Redesigning a minibinder for a DUF4269 domain-containing protein

The target is a DUF4269 domain-containing protein from Acanthopleuribacteraceae.

Target sequence: MNRDWRDITHLMSGTDRQRAVYQVIRDLDVFYRLKHYSPLLVGTYPIDLDIEDSDIDIICHAENLIEFDREITAAYARYQGFLSAPKIDGDLPSLTVDFTYKGMQVQIFAQQIPVEHQIAFRHMVIEDRLLHLAGFDARKAIRALKRRGLKTEPAFARYLEMEGDPYRELLALCRLSDEELLDRLPILRNPKTSYPDDKPVSTMDWDDFLE

Starting binder sequence: MTKKEKVIALFMAGATLISPEVQEELAELYESLKTQEFTDEELDQMIEKFKELLKKSGMSEEEAEKIIEKGKKIFE

In silico complex, binder last:
Amino acid sequence: MNRDWRDITHLMSGTDRQRAVYQVIRDLDVFYRLKHYSPLLVGTYPIDLDIEDSDIDIICHAENLIEFDREITAAYARYQGFLSAPKIDGDLPSLTVDFTYKGMQVQIFAQQIPVEHQIAFRHMVIEDRLLHLAGFDARKAIRALKRRGLKTEPAFARYLEMEGDPYRELLALCRLSDEELLDRLPILRNPKTSYPDDKPVSTMDWDDFLE
Amino acid sequence: MTKKEKVIALFMAGATLISPEVQEELAELYESLKTQEFTDEELDQMIEKFKELLKKSGMSEEEAEKIIEKGKKIFE
Repeated sequence: MNRDWRDITHLMSGTDRQRAVYQVIRDLDVFYRLKHYSPLLVGTYPIDLDIEDSDIDIICHAENLIEFDREITAAYARYQGFLSAPKIDGDLPSLTVDFTYKGMQVQIFAQQIPVEHQIAFRHMVIEDRLLHLAGFDARKAIRALKRRGLKTEPAFARYLEMEGDPYRELLALCRLSDEELLDRLPILRNPKTSYPDDKPVSTMDWDDFLE
Repeated sequence: MTKKEKVIALFMAGATLISPEVQEELAELYESLKTQEFTDEELDQMIEKFKELLKKSGMSEEEAEKIIEKGKKIFE
């Protein structure tokens, strides 16, 4: 679990969409242009959990959000739909930046804390740990839930039979060891194995899967 | 800091108090603030517009005014 999250080279050998995302990040020159802001690709592409309409999510650490906004605007304002705005995200000032490049939605998010402390990073890391513990069939099942319309964190909560707010509950798991996770989430010891991936499901499977 | 920069900082810090239903209005107002030139009086009007967003987010006039005044003191 000591993964280098800055290493996204696995995308070069993935699906057509994953390879296209890798090329978009290179075309936008994200890691060079934003090098002073610790840019990091987060979300579902780094953990191989993306679906057909998944956005490209990048997080940054910026102590001065006004200066960050000026630099990001200089770099990316020419792209379709460009908009930067303050973001409602807990108690921390933050900035979101949105634009489209080659038909893909790109979101860049900056806060005044290190990227490793940001919620999106913490969600990604715990989600990757859970996928590792639950195995291959869990990945397929969670993708199927997402194709049904659930966001990633709700899809994890549904698959793992978690109660409460998925976003908060997943963050609470971050402090647990793998053994503690297995004790807290019984499904990890006996993963469901019959969830469909990209194919239409029987009427029974869809309804049972969402419950 | 210039007055414009102080107003931008007020928007940035106060955004945590804006409800999701008002997020699009905040984004449009912020885009206007960062891309246009303003007199000092016009910047005061932008602060009043931000106060209206706080009220749309559920604050009373008095609560919103206290937030604005607190923000002005921090950025002075």

All structures and all effects of sequence changes described here are computed predictions, not measurements.

Judge the A13W candidate: does predicted binding to the target drop?

Prediction: Yes, it drops. This replacement puts a bulky tryptophan in place of a small alanine in the binder's first helix. Neither version can be placed reliably on the target, so contacts cannot explain the difference. The starting binder remains the parent sequence, the best so far and the basis for the next candidate.

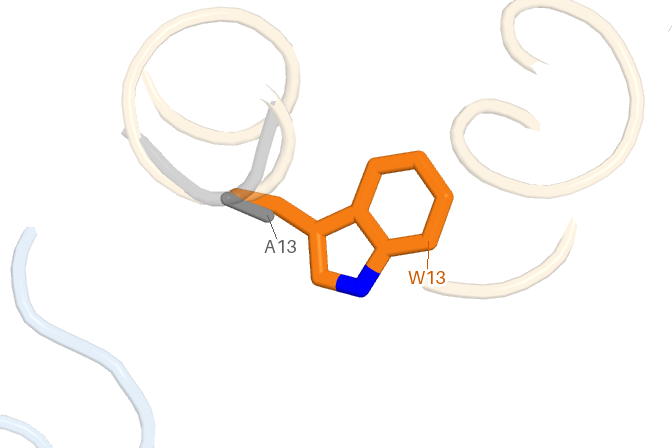
A13W with the old binder overlaid on the new pose and no target residue close enough to draw; close-ups show old side chains in gray, new ones in orange and target residues in blue. The close-ups each come from a single predicted structure, whose polar contacts are dashed; some don't hold up in repeat predictions, and the text doesn't count them.

Does A9V compromise predicted recognition of the target?

Prediction: Yes, recognition is compromised. Valine adds a branched side chain to the first helix, and it generally suits helices less well than alanine. With both poses uncertain, however, the cause is unknown. A9 stays.

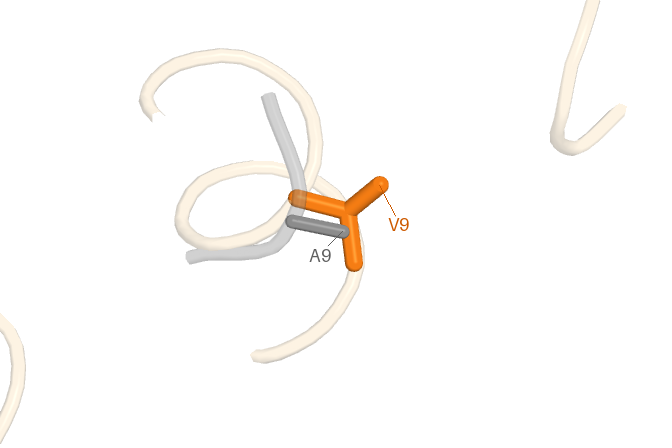
A9V with the old binder overlaid on the new pose and no target residue near enough to show.

If we swap in I18M, is the binder expected to hold onto the target any differently?

Prediction: Yes, it holds on better. The binder now settles into a credible pose, with M18, in the loop after its first helix, resting against I88 in a target loop. Methionine is longer and more flexible than isoleucine and may fit this hydrophobic neighbor more easily, though there is no reliable earlier pose to compare. I18M is carried forward.

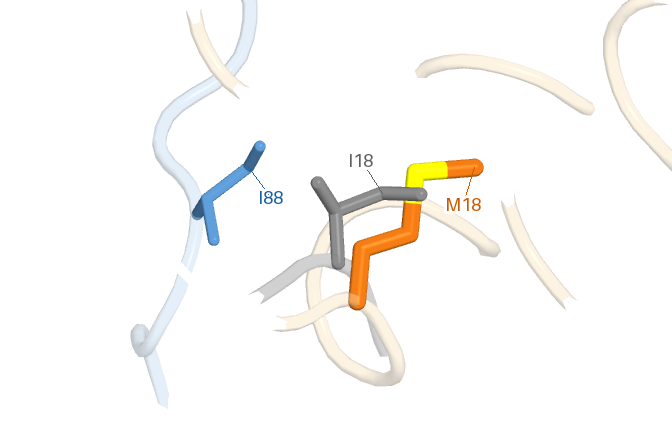
I18M beside target I88.

Judge the M12F candidate: does modelled binding drop?

Prediction: No, it climbs. In the first helix, M12 lies against target L65, P86 and L95, a hydrophobic patch where a helix meets strands. Phenylalanine keeps these partners and also reaches target S94, so its ring may cover the patch more fully. The gain comes even though binder T16 loses touch with target G90, and binder Y30 with target L95. M12F joins the parent sequence.

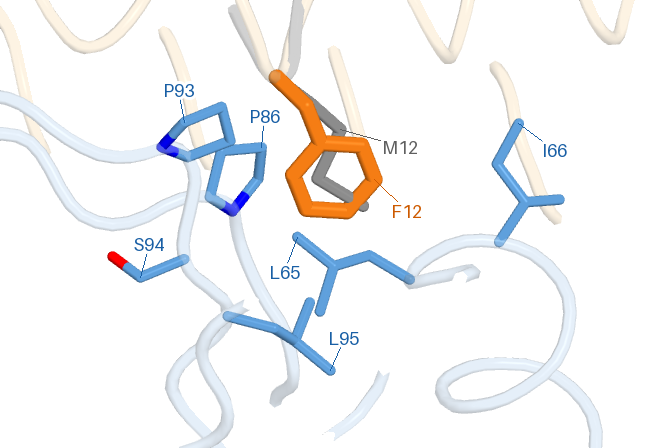
M12F among target L65, P86, S94 and L95.

Does L26K compromise predicted recognition?

Prediction: Yes, severely. L26, in the binder's second helix, sits against target I88, and with lysine there the binder has no dependable pose. Placing a charge against a hydrophobic side chain is a likely cause, since the charge would give up water without gaining a partner. L26 is retained.

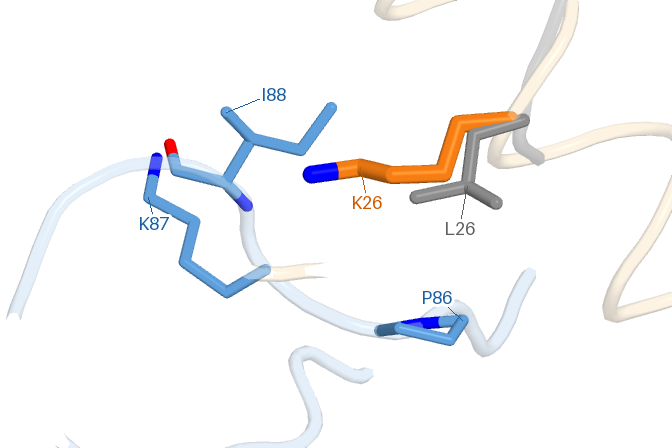
L26K overlaid on the earlier design's pose, near target P86, K87 and I88.

If we swap in E5N/F11Y/E31S/K34Q, does the computed hold on the target change?

Prediction: Yes, it loses hold badly, and the pose becomes uncertain. In the parent sequence, first-helix E5 grazes target I66 and R70, F11 grazes target P86, and second-helix E31 only brushes target S84. Binder K34, also in the second helix, does more: it forms a salt bridge with target D69 and hydrogen bonds with target T73 and S84. Neutral glutamine cannot keep that salt bridge, making K34Q a plausible suspect, but the replacements come together and none can be singled out. All are discarded.

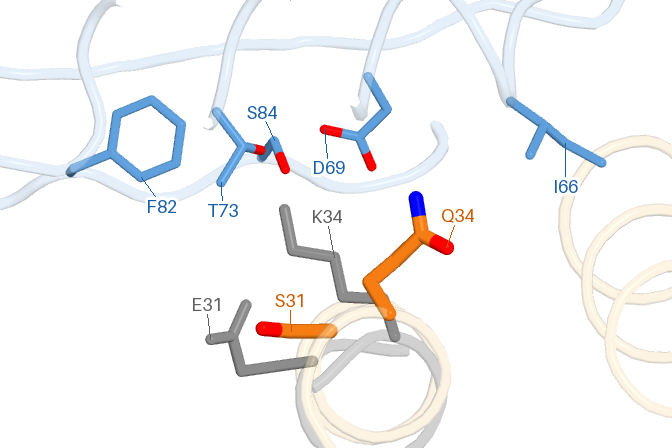
K34Q and E31S overlaid on the earlier design's pose, near target D69, T73 and S84.

Judge the F12L candidate: does expected binding drop?

Prediction: No, it climbs. Leucine keeps the first helix against target L65 and P86 but gives up phenylalanine's contacts with target S94 and L95. Meanwhile the second helix gains: binder Y30 returns to target L95, binder L26 meets target P86, and binder K34 nestles against target D69. A compact hydrophobic residue at position 12 may leave its neighbors room to seat themselves. F12L is kept.

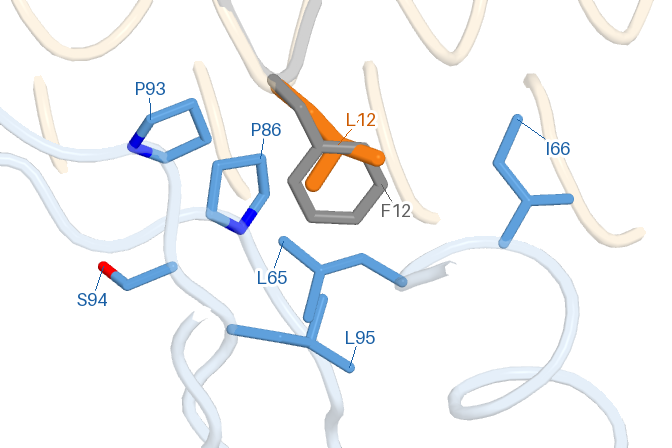
F12L among target L65, P86, S94 and L95.

Does F11Y/M18F/Q23L/Y30L compromise modelled recognition of the target?

Prediction: Yes, recognition suffers greatly, and no reliable pose remains. Binder F11 makes only glancing contact with target P86, while binder M18 leans on target I88. In the second helix, Q23 touches target I88 and hydrogen bonds to the backbone of target P86 and I88. Binder Y30 hydrogen bonds to target D69 and spreads across target D69, S84, A85, P86 and L95. Leucine side chains can supply none of those hydrogen bonds, which may account for the loss, although no single replacement is isolated. The parent sequence stands.

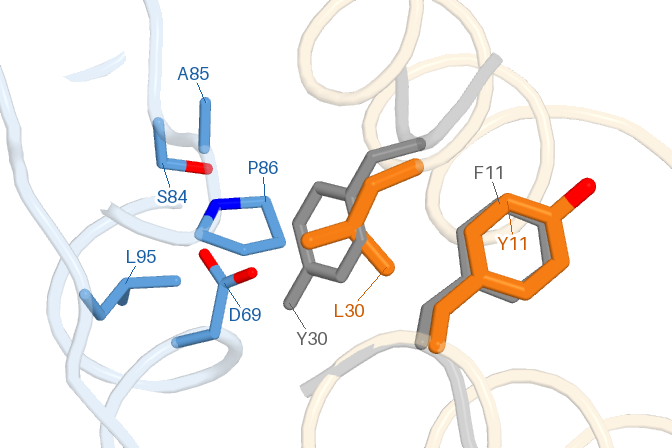
Y30L and F11Y overlaid on the earlier design's pose, with target D69, S84, A85, P86 and L95.

If we swap in T16N, is the binder predicted to hold on any differently?

Prediction: Yes, it holds on far less well, and its placement is no longer trustworthy. T16, toward the end of the first helix, fits against target loop residues D91, L92 and P93. Asparagine is more polar and lacks threonine's methyl group, so it probably suits the leucine and proline surfaces poorly. T16 stays.

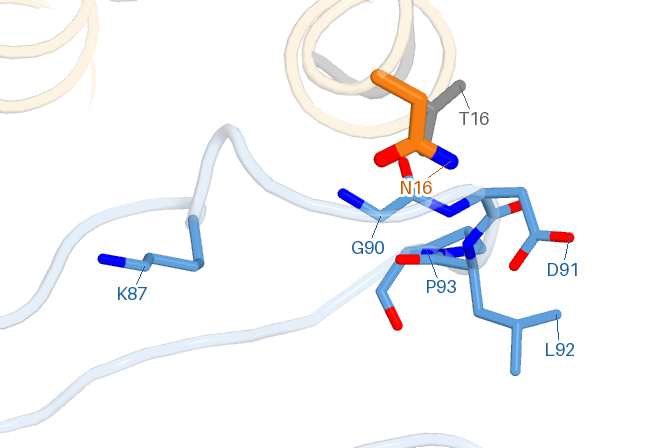
T16N overlaid on the earlier design's pose, beside target D91, L92 and P93.

Judge the T16Y candidate: does predicted binding drop?

Prediction: Yes, it drops. Tyrosine preserves the contacts with target D91, L92 and P93 and adds target G90, including a hydrogen bond between backbones. Binder L12 also gains target I66, binder A15 gains target P86, and the backbone of binder M18 bonds to that of target D89. These additions do not explain the decline, and they show that a longer list of contacts need not mean a better design. Threonine is retained.

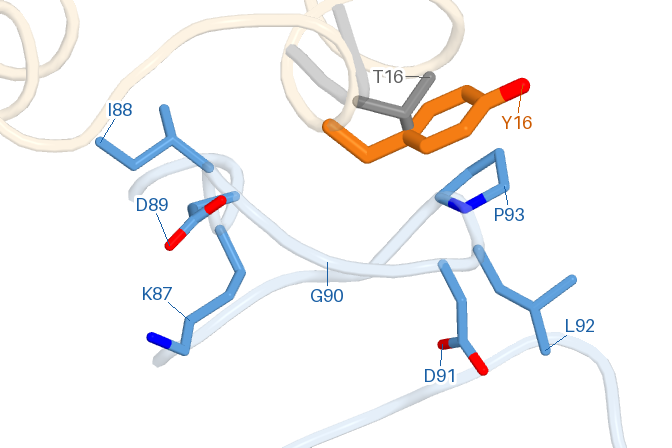
T16Y beside target G90, D91, L92 and P93.

Does K6R/F11M/V22L/F38Y compromise computed recognition?

Prediction: No, recognition improves. Binder positions 6, in the first helix, and 38, in a loop, have no consistent contact with the target before or after. Position 11 still only skims target P86, and loop position 22 still skims target I88. The new contacts are elsewhere, with binder Q23 against target K87 and binder E31 against target L83. The set may subtly adjust how the second helix sits, but no one replacement can take the credit. All are carried forward.

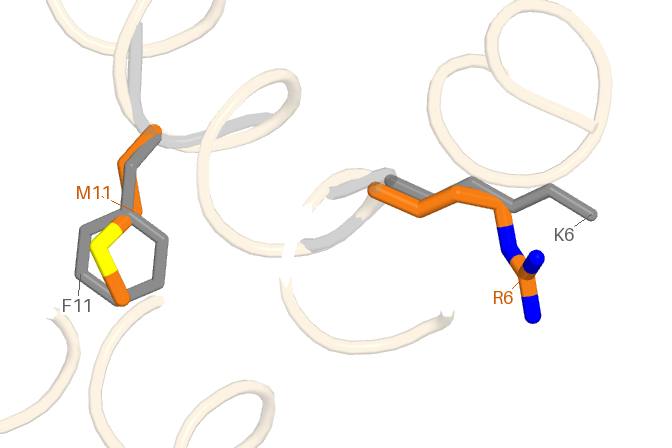
F11M and K6R, with no target residue close enough to draw.

If we swap T16N into this updated parent sequence, does the expected hold change?

Prediction: Yes, it again loses hold sharply. This time a pose is available: N16 touches target G90 and hydrogen bonds to the backbone of target D91, but threonine's snug fit against target D91, L92 and P93 is gone. The new hydrogen bond apparently cannot make up for that fit. T16 remains.

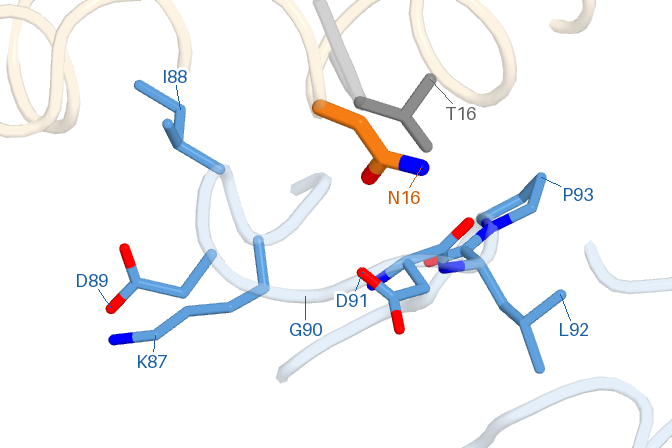
T16N beside the target loop containing G90, D91, L92 and P93.

Judge the E31S candidate: does modelled binding drop?

Prediction: No, it holds about steady. E31, in the second helix, lies against L83 on a target strand, which the shorter serine hardly reaches. That contact, and the glutamate's charge, seem to matter little in this parent sequence. With no clear gain, E31 stays.

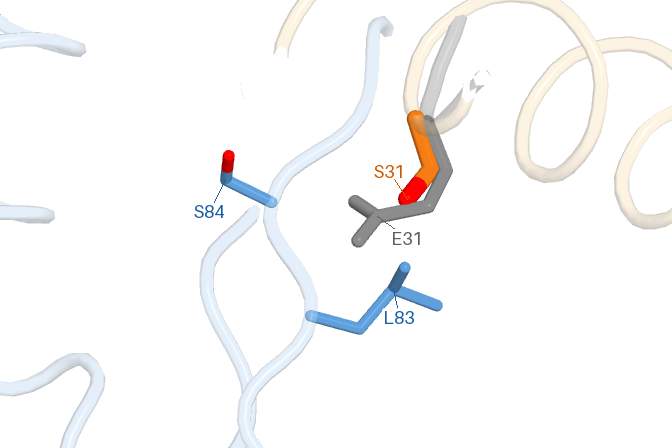
E31S near target L83 and S84.

Does L12F compromise predicted recognition of the target?

Prediction: Yes, recognition is compromised. Phenylalanine once more reaches target S94 and L95 as well as L65 and P86, but binder Y30 loses target L95, binder E31 loses target L83, and binder K34 fits less closely against target D69. This mirrors the earlier F12L result and suggests that the ring, although preferable to the original methionine, crowds the second helix more than leucine does. L12 is retained.

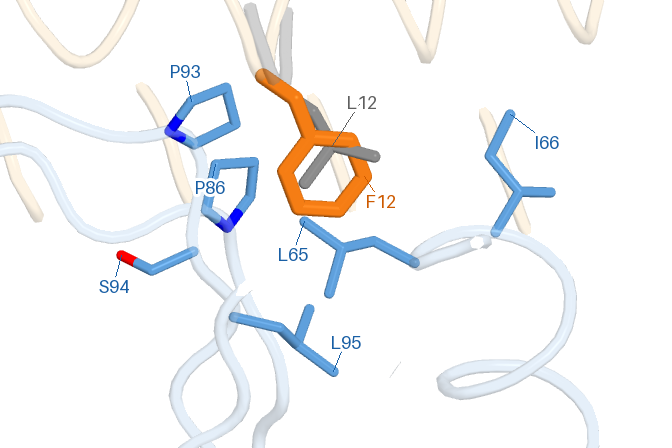
L12F among target L65, P86, S94 and L95.

If we swap in V7I/M18I/S19A/L22I, is the binder expected to hold on any differently?

Prediction: Yes, its hold is much weaker. Position 7, in the first helix, stays clear of the target. In the binder loop, position 18 still rests on target I88 and position 19 still brushes it, while position 22 loses its faint contact with it. Such small shifts do not explain so large a fall. Undoing the helpful I18M may contribute, but this combination cannot establish that. None of the replacements is kept.

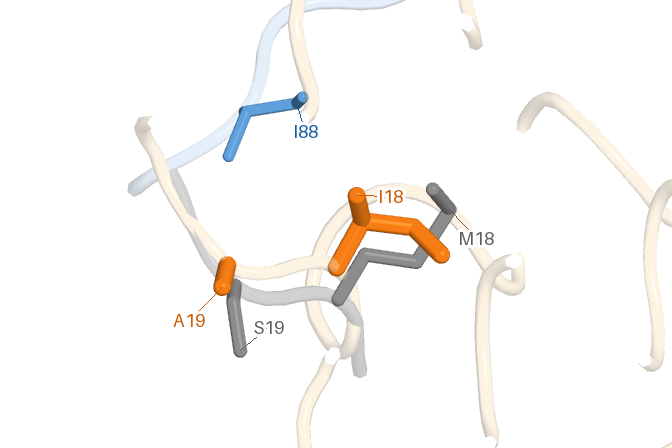
M18I and S19A near target I88.

Judge the E28K candidate: does computed binding drop?

Prediction: No, it is essentially unchanged. Neither glutamate nor lysine at this second-helix position makes lasting contact with the target, which is probably why reversing the charge is tolerated. The parent sequence keeps E28.

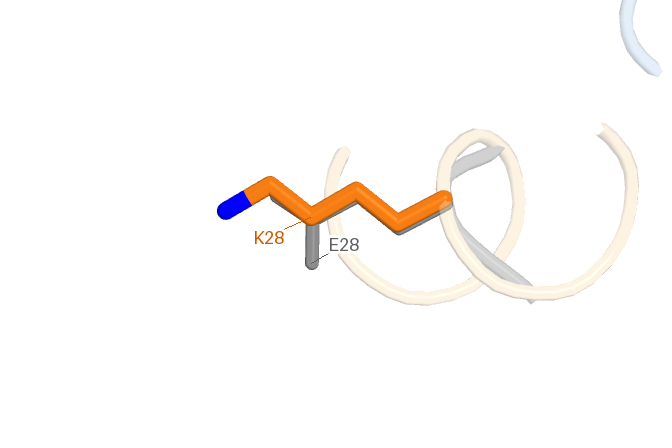
E28K, with no target residue near enough to show.

Does K34H compromise modelled recognition?

Prediction: Yes, recognition is compromised. Histidine in the second helix still touches target D69 and hydrogen bonds to it, but lysine's salt bridge is lost, along with its hydrogen bonds to target T73 and S84. Shorter and usually uncharged, histidine appears unable to link the target's helix and strand as lysine does. K34 stays.

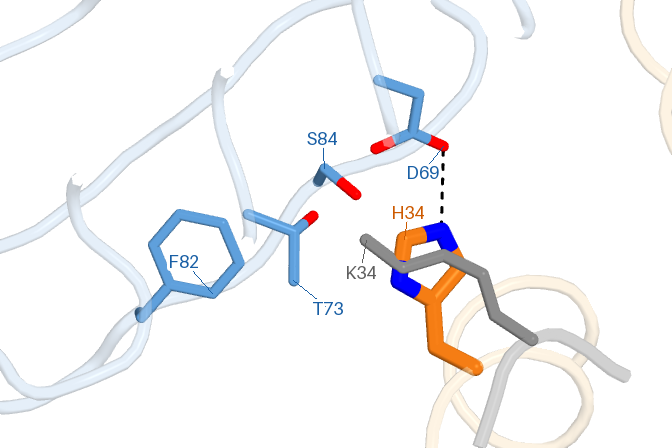
K34H among target D69, T73 and S84.

If we swap in Q23R, does the predicted hold on the target change?

Prediction: Yes, it loses hold. Arginine in the second helix still touches target I88, but gives up glutamine's contact with target K87 and its hydrogen bonds to the backbone of target P86 and I88. Binder A15 gains contact with target I88 and a backbone hydrogen bond with target D89, binder T16 trades target D91 for G90, and binder E31 leaves target L83. Glutamine's amide, which can both donate and accept hydrogen bonds, seems the better match for this exposed backbone. Q23 is retained.

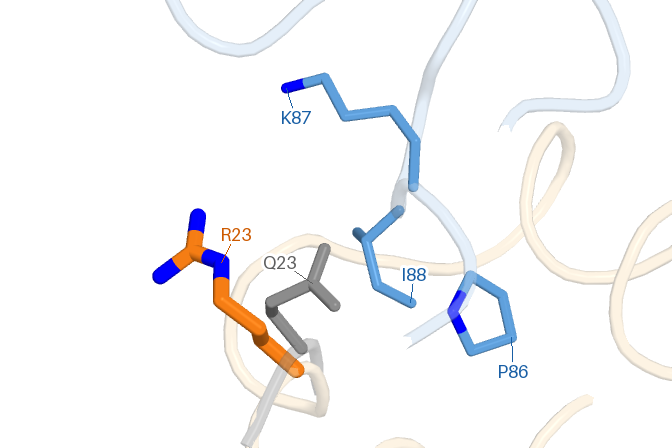
Q23R beside target P86, K87 and I88.

The best design overall is the parent sequence reached with K6R/F11M/V22L/F38Y, which differs from the start by K6R/F11M/M12L/I18M/V22L/F38Y. It is predicted to bind far better than the starting binder, and its modelled interface is confident.

Final binder sequence: MTKKERVIALMLAGATLMSPELQEELAELYESLKTQEYTDEELDQMIEKFKELLKKSGMSEEEAEKIIEKGKKIFE

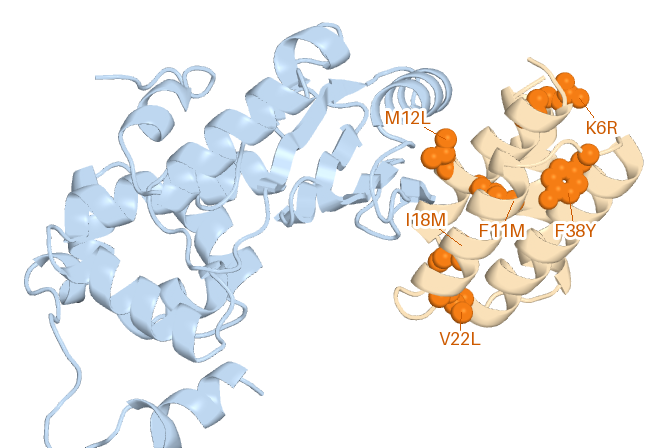
The whole final complex, with the target in pale blue, the binder in pale orange and side chains that differ from the start as orange spheres.

What does this target want from a binder? The predictions favor hydrophobic side chains of well-matched size: leucine at binder position 12 against target L65 and P86, methionine at 18 against target I88, and leucine at 26 against target P86 and I88. Threonine is preferred at binder position 16, against target D91, L92 and P93.

They also favor precise polar partners, with binder Q23 bonding to the backbone of target P86 and I88, and binder K34 linking target D69, T73 and S84. Binder Y30 bonds to target D69 while covering the neighboring strands, binder I8 and E5 rest on target I66, and E5 forms a salt bridge with target R70, though none of these binder residues is tested alone.

Binder positions 28 and 31 tolerate the replacements tried. The predictions argue against a charge at binder position 26, asparagine or tyrosine at 16, arginine at 23, histidine at 34, and phenylalanine in place of leucine at 12. Extra contacts are not enough in themselves, especially when a bulkier side chain wins them at its neighbors' expense.